# Mutating a nanobody against a bacterial Hsp90 ATPase activator homologue

The target was a bacterial protein, Activator of Hsp90 ATPase homologue 1/2-like C-terminal domain-containing protein.

Target sequence: MQTIYHDLIINVSREKVFEAVSTPQGLNNWWTLHCKGKPGLNEKYNLYFGEGYDWFASLSKFDENEAIEFSMTDAMEEWLPTSFGFILKQENGDRTSVQFYHKNWNEVSQEFRIASYCWANLLRELKQYLEKGIITPFEDRN

Starting nanobody, numbered sequentially along the chain: EVQLVESGGGLVQAGGSLRLSCVASGIDVSNSLLAWYRQPPGNERDWVATIYGPFKLYADSVKGRFTVSRDNAKNTLYLQMNSLEPEDTATYYCWDYDNEIWGQGTLVTVSS

Computed backbone of the complex, before any changes:
Amino acid sequence: MQTIYHDLIINVSREKVFEAVSTPQGLNNWWTLHCKGKPGLNEKYNLYFGEGYDWFASLSKFDENEAIEFSMTDAMEEWLPTSFGFILKQENGDRTSVQFYHKNWNEVSQEFRIASYCWANLLRELKQYLEKGIITPFEDRN
Amino acid sequence: EVQLVESGGGLVQAGGSLRLSCVASGIDVSNSLLAWYRQPPGNERDWVATIYGPFKLYADSVKGRFTVSRDNAKNTLYLQMNSLEPEDTATYYCWDYDNEIWGQGTLVTVSS
Repeated sequence: MQTIYHDLIINVSREKVFEAVSTPQGLNNWWTLHCKGKPGLNEKYNLYFGEGYDWFASLSKFDENEAIEFSMTDAMEEWLPTSFGFILKQENGDRTSVQFYHKNWNEVSQEFRIASYCWANLLRELKQYLEKGIITPFEDRN
Repeated sequence: EVQLVESGGGLVQAGGSLRLSCVASGIDVSNSLLAWYRQPPGNERDWVATIYGPFKLYADSVKGRFTVSRDNAKNTLYLQMNSLEPEDTATYYCWDYDNEIWGQGTLVTVSS
């Protein structure tokens, strides 16, 4: 089992970061085209990316403002055993330490490597959204 | 046997649009890591775009003008090319990373 990891600092409060990664409205600003769901342990999410990519996950971890994990329940074959999540720690001066992970990949495939690169780009877009209010249009996202 | 068949190439004026198709067999496009490459006359193949699940990547030279997509029901990969420039003239190929298979290519000519 292999895991993608990314660490970054986002210069806003962890409450704002948590809202952006946990709510449908937040997810739509940096990742999904359309999202349905609500924050809470075991809550089900619909993650829609258009054109036959109507994916589903459930929250397997939910500690408000501290941690959230999405476990895939309906997605493309390689993603089905995987989970991705965020661990947030408050830093001084309205700064949040963000630890991103995407775990349970079968191997370090080309798909794993591409996903890792794309996640890094999406997390940078999340940072720009939260710090500067910049929303990258869906068609331009990774 | 994995096969990729490109189509939709042709002659188009600068500033125009064109949509290329790549019909796949022997693989499931919805579960695949696929790309578009292009080979300008007398030059090497250059990467254009990659698609994997919700992830889409573009070369800097086409970002904002080209869009990669797919239709899972038709098992087809698309490249929508807008605001075409003469420098976009090339034979365009689709590529399957896992099987290392190219299509035959489709020629795009952009006239000034």

All structures and binding outcomes described here were computational predictions, and none was measured in an experiment.

## F55Y

The starting nanobody served as the first parent sequence. Its CDR2 residue F55 lay against W79, A115, C118, W119, L122 and N142 of the target, and F55Y added a hydroxyl to the tip of the ring.

The mutant was a far poorer predicted binder and was discarded. It could not be placed reliably on the target, so its contacts were unknown. A likely difficulty was that a hydroxyl entering this largely nonpolar pocket would shed its water without finding a hydrogen-bonding partner.

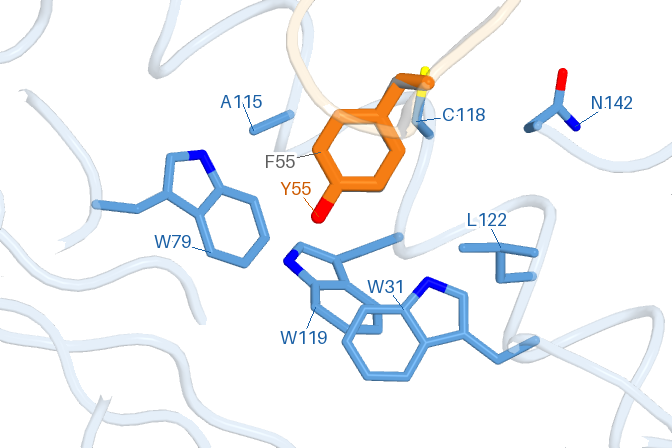
F55Y overlaid on the parent pose, with the old side chain in gray, the new one in orange and target residues including W79, C118 and W119 in blue. Only one of the repeated predictions is pictured each time, with dashes for its possible hydrogen bonds; only those that persist from model to model count as bonds in the text.

## G53E

G53, also in CDR2, only grazed target Y53, W55 and M76. G53E put a long, negatively charged side chain where there had been none.

This mutation was expected to hurt binding severely, and glycine stayed. No dependable model of the complex emerged. Glutamate may have been too large and too polar for the space beside the target's rings, or the loop may have needed a backbone conformation that glycine adopts more easily.

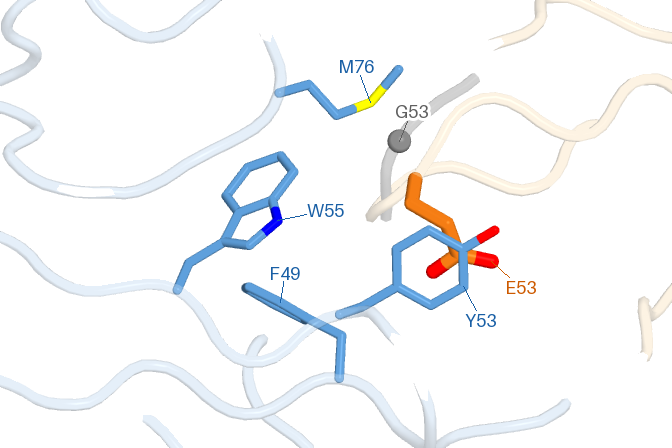
G53E beside target F49, Y53, W55 and M76.

## F55W

F55W enlarged the CDR2 ring that sat between target W79 and the helix carrying A115, C118, W119 and L122.

Predicted binding was essentially unchanged, so the parent sequence kept phenylalanine. The tryptophan still met W79, A115, C118 and N142 and formed a hydrogen bond to the N142 backbone, but it lost W119 and L122. Nearby, binder Y52 gained a hydrogen bond to target W79, and binder P54 came against target Y53. These gains and losses apparently balanced, suggesting that the pocket could accept a larger aromatic group that lacked tyrosine's polar tip.

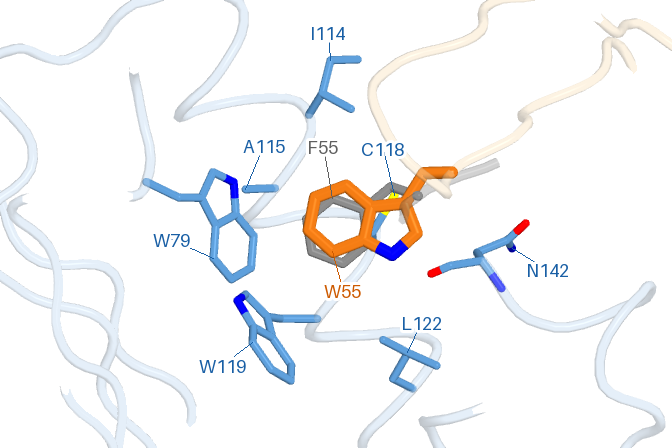
F55W with target W79, A115, C118, W119, L122 and N142.

## P54I

P54 in CDR2 rested on the aromatic target residues F49 and W55. P54I exchanged its compact ring for a branched hydrocarbon side chain.

The result was a better predicted binder, which became the parent sequence. Isoleucine kept both contacts and also reached target W31 and Y53. It probably filled this aromatic cluster more completely and hid more nonpolar surface from water, although releasing proline's constraint on the backbone could also have contributed.

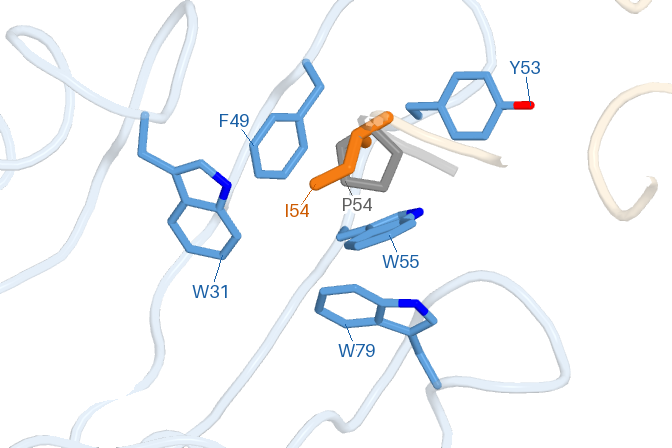
P54I among target W31, F49, Y53, W55 and W79.

## F55Y revisited

With isoleucine beside it, binder F55 contacted target W79, A115, C118, W119 and N142. F55Y introduced the ring hydroxyl in this new setting.

Once more the mutation was expected to hurt greatly, and it was dropped. The mutant again had no trustworthy placement on the target. The same outcome with either neighbour at position 54 suggested that the trouble lay between the hydroxyl and the pocket itself.

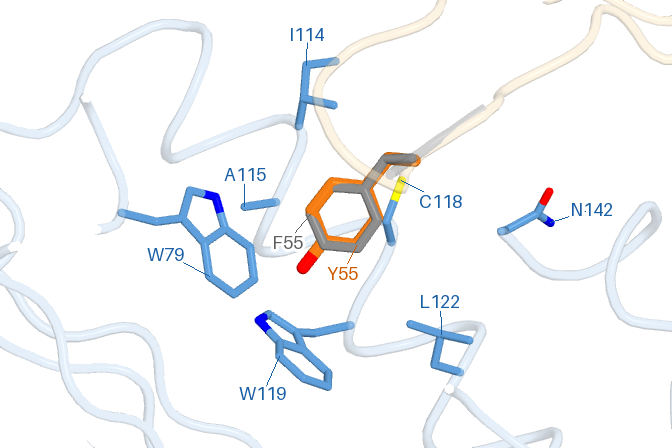
F55Y overlaid on the parent pose, with target W79, A115, C118, W119 and N142.

## N31Y

In CDR1, N31 formed a hydrogen bond to the backbone of target E77. N31Y replaced its small amide with a bulky aromatic ring.

This mutant was a poorer predicted binder than the parent sequence, which retained asparagine. Tyrosine lay against target M76 and E77 but did not make the hydrogen bond. The added surface contact seemed not to repay the loss of a short, well-aimed polar interaction.

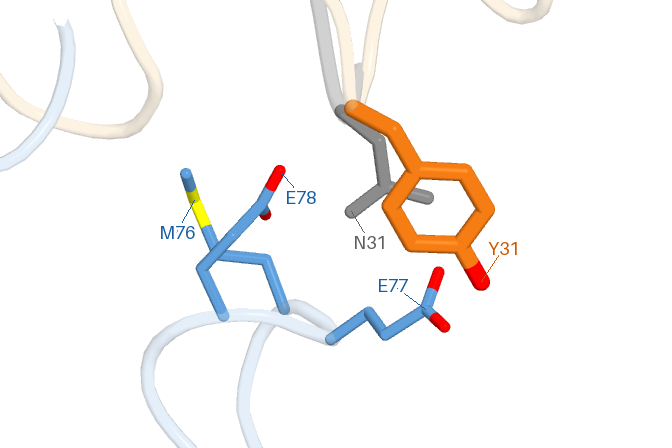
N31Y near target M76, E77 and E78.

## Y52T

The ring of Y52 in CDR2 touched target M76, E111 and I114. Y52T kept a hydroxyl but carried it on a much shorter side chain.

Predicted binding fell steeply, and the mutation was rejected. The nanobody adopted a different pose, in which T52 contacted the target's L33. The tyrosine ring may have braced the original arrangement by spanning a gap that threonine could not bridge.

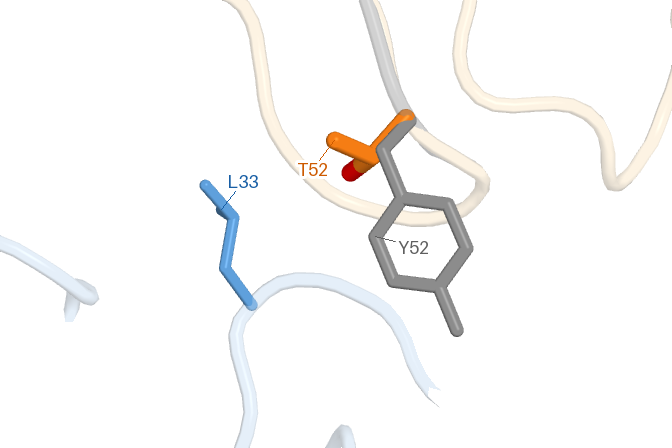
Y52T and target L33, with the parent nanobody overlaid on the mutant's pose.

## L57R

L57 of CDR2 leaned on I114, Y117 and C118, along one face of a target helix. L57R substituted a longer, positively charged side chain.

A much poorer predicted binder resulted, so leucine remained. The modelling gave no convincing complex from which to read new contacts. Arginine was probably ill suited to this mostly hydrophobic patch, where none of leucine's three partners could offset its charge.

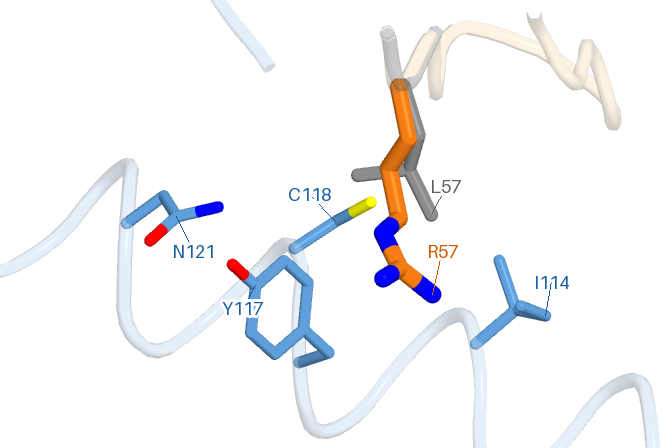
L57R overlaid on the parent pose, with target I114, Y117, C118 and N121.

## Y52W

Y52W placed a larger aromatic group at the CDR2 position where tyrosine met target M76, E111 and I114.

The mutation was expected neither to help nor to hurt appreciably, and it was not carried forward. Tryptophan kept M76 and E111, gave up I114 and added target E78, W79 and W105. Binder I54 also reached W79, but binder N31 lost its hydrogen bond to the target E77 backbone, which may have cancelled the benefit of wider packing. Taken with Y52T, this suggested that position 52 needed a large ring but could use either of these two.

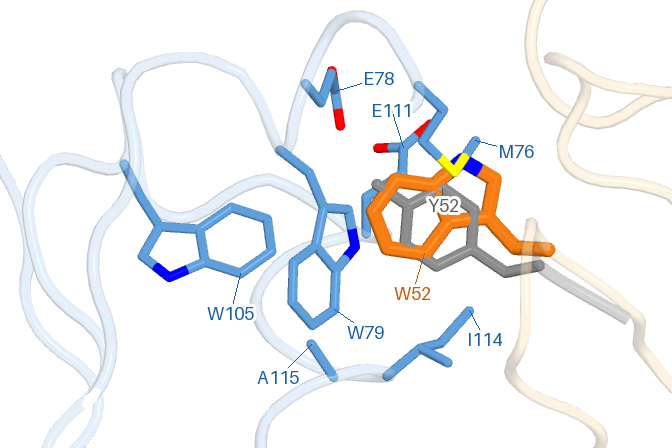
Y52W with target M76, E78, W79, W105, E111 and I114.

## Y97S

Y97 in CDR3 lay against target Q110 and formed a hydrogen bond with it. Y97S removed the ring, leaving a small polar side chain.

This change was expected to help, and it joined P54I in the parent sequence. Serine made only glancing contact with Q110 in this model, so the contacts did not explain the gain. One possibility was that the bulky tyrosine had kept the rest of the interface from settling into place.

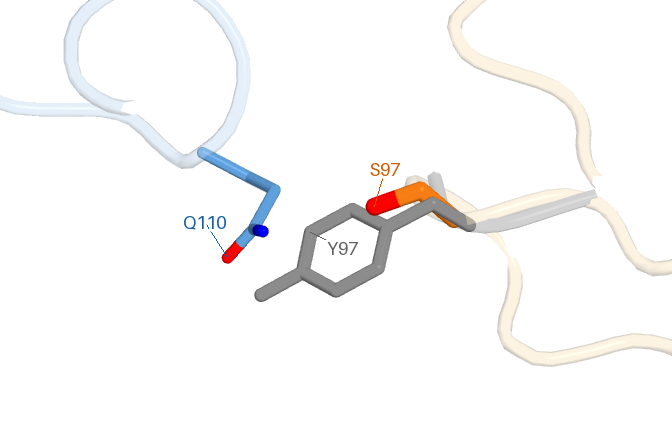
Y97S next to target Q110.

## S30Y

S30 in CDR1 engaged target Y53 through a backbone hydrogen bond. S30Y gave this position a large aromatic side chain.

The mutant was a better predicted binder and became the parent sequence, now carrying S30Y/P54I/Y97S. Tyrosine preserved the backbone bond, settled against target Y53 and M76, and formed a hydrogen bond to target W55. Elsewhere, binder N31 gained packing against target E77, while binder F55 lost touch with target W119. The likely advantage was that tyrosine supplied both a nonpolar face and a polar tip at a site able to use both.

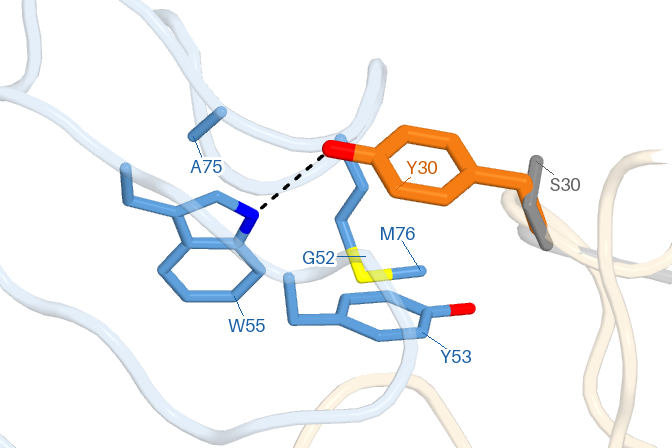
S30Y with target G52, Y53, W55, A75 and M76.

## L33N

The binder's L33, in CDR1, contacted target Q110, E111 and I114. L33N swapped it for a polar residue of similar size.

Predicted binding stayed about level, and leucine was kept. Asparagine formed hydrogen bonds to Q110 and E111 and still lay against E111, but no longer met I114. Binder F55 picked up I114, while binder L57 lost a contact with target N142. This partly polar stretch of helix appeared to accept hydrogen bonding and hydrophobic packing about equally.

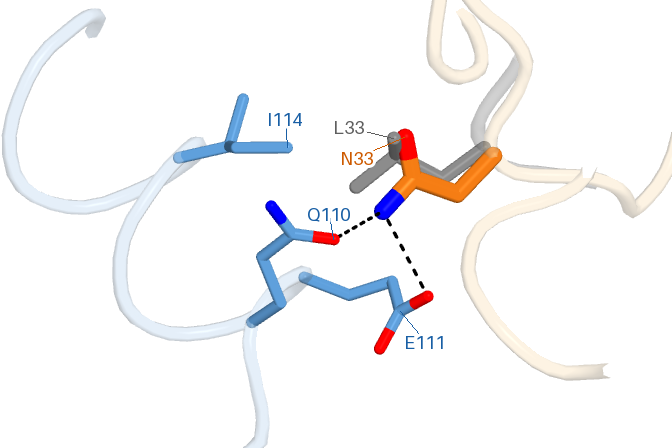
L33N facing target Q110, E111 and I114.

## N31R

Binder N31 now both rested against target E77 and bonded to its backbone. N31R brought a long, positively charged side chain to this CDR1 position beside the acidic residue.

The mutation was expected to hurt badly and was set aside. Arginine formed no salt bridge with E77 and merely brushed target M76. Binder Y30 lost its hydrogen bond to target W55 and its contact with M76, and a salt bridge between binder K56 and target E51 disappeared. Arginine probably could not fit where the short amide had, and so disturbed its neighbours despite the opposite charge nearby.

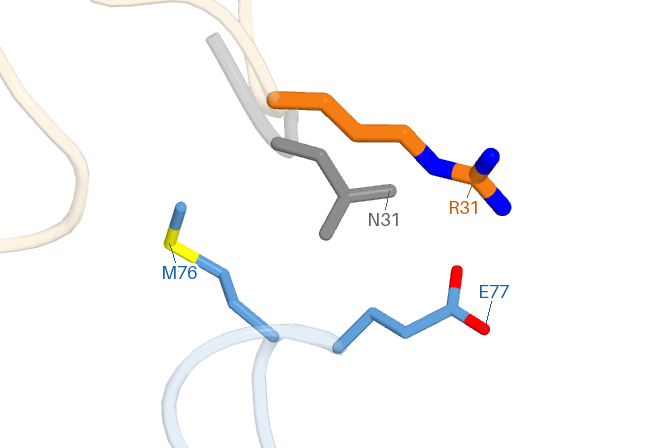
N31R beside target M76 and E77.

## Y30R

Y30 in CDR1 touched target Y53 and M76, with a backbone hydrogen bond to Y53 and a further bond to target W55. Y30R replaced its ring with a flexible, charged chain.

This was a far poorer predicted binder, so tyrosine stayed. Arginine kept both interactions with Y53 but lost M76 and W55. Three contacts made by CDR2 also vanished: I54 with target W79, K56 with target E51 and L57 with target N142. The rigid ring may therefore have helped seat CDR2 as well as its own loop.

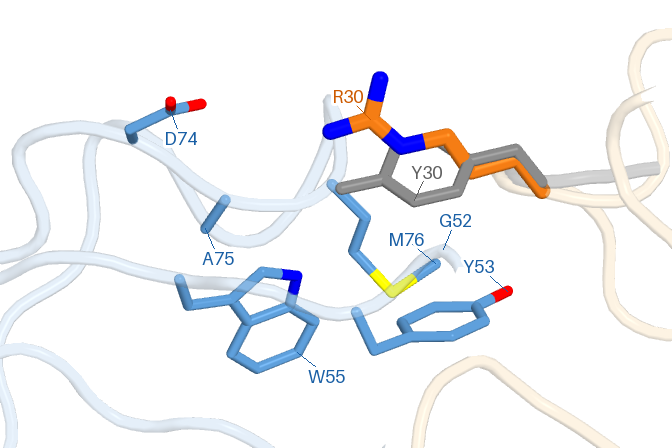
Y30R with target Y53, W55, D74 and M76.

## N31M

N31M put a flexible, nonpolar side chain in place of the CDR1 amide that touched target E77 and bonded to its backbone.

Methionine was expected to hurt binding, and the parent sequence was retained. It only skimmed target M76 and E77 and made no hydrogen bond. Binder F55 regained target W119, while binder L33 lost target I114. All three replacements for N31 were larger and lacked the backbone bond, which pointed to a preference for asparagine's length and bonding geometry.

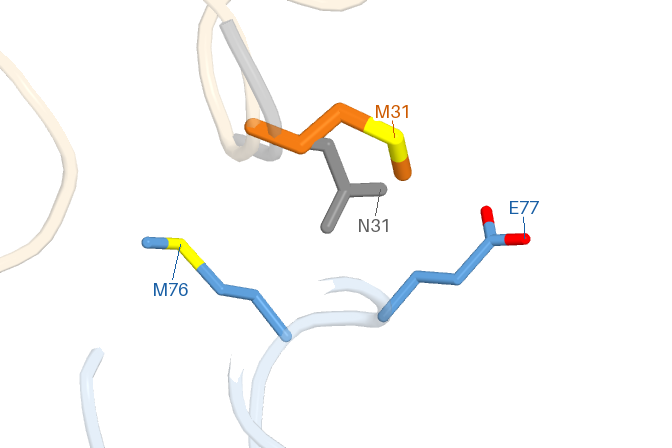
N31M near target M76 and E77.

## F55L

In the parent sequence, F55 of CDR2 sat against target W79, A115 and C118. F55L kept the position hydrophobic but made it smaller and nonaromatic.

The mutant was a much poorer predicted binder and was not kept. No reliable bound arrangement was found. Because tryptophan had been tolerated whereas tyrosine and leucine were not, the pocket seemed to need a broad, flat ring without a hydroxyl.

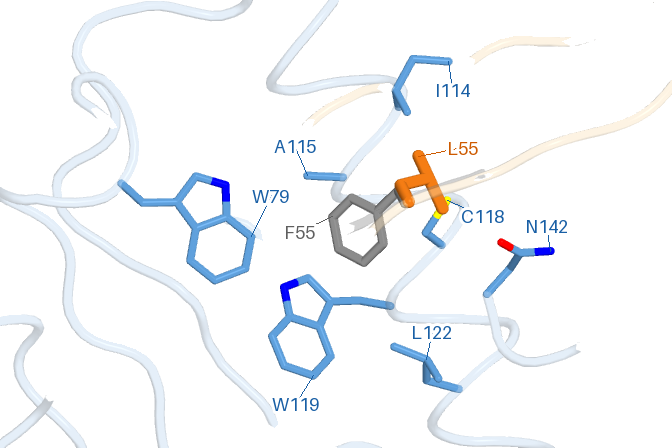
F55L overlaid on the parent pose, with target W79, A115, C118 and W119.

## S30Y/P54I/Y97S

The best design overall combined S30Y/P54I/Y97S, one mutation in each CDR, and was a far better predicted binder than the starting nanobody. Its interface was modelled with confidence.

Final sequence: EVQLVESGGGLVQAGGSLRLSCVASGIDVYNSLLAWYRQPPGNERDWVATIYGIFKLYADSVKGRFTVSRDNAKNTLYLQMNSLEPEDTATYYCWDSDNEIWGQGTLVTVSS

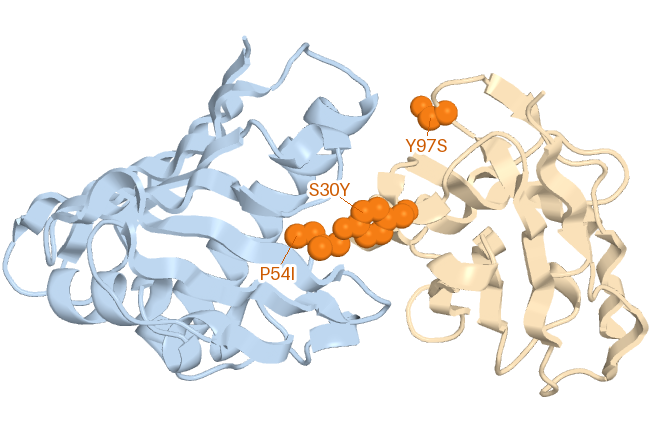
The whole final complex, with the target in pale blue, the nanobody in pale orange and the side chains of S30Y/P54I/Y97S as orange spheres.

## What the predictions favored

The predictions favored a hydrophobic CDR2 at the heart of the interface. Isoleucine suited position 54, where it met target W31, F49, Y53, W55 and W79. Position 55 called for phenylalanine or tryptophan against target W79, A115 and C118, position 52 for tyrosine or tryptophan near target M76 and E111, and position 57 for a nonpolar residue such as leucine along the target helix.

In CDR1, they favored tyrosine at position 30, combining packing with a hydrogen bond to target W55, and asparagine at position 31, bonded to the target E77 backbone. Position 33 accepted leucine or asparagine. In CDR3, serine was preferred to tyrosine at position 97, and in the final model it formed a hydrogen bond to target Q110. Binder K56 and R70 made salt bridges with target E51, although no mutation tested their importance.

The changes to avoid, according to these predictions, were a ring hydroxyl at position 55, loss of the ring at 52 or 55, and larger side chains at 31. Every added charge, whether glutamate at 53 or arginine at 30, 31 or 57, was expected to hurt binding severely.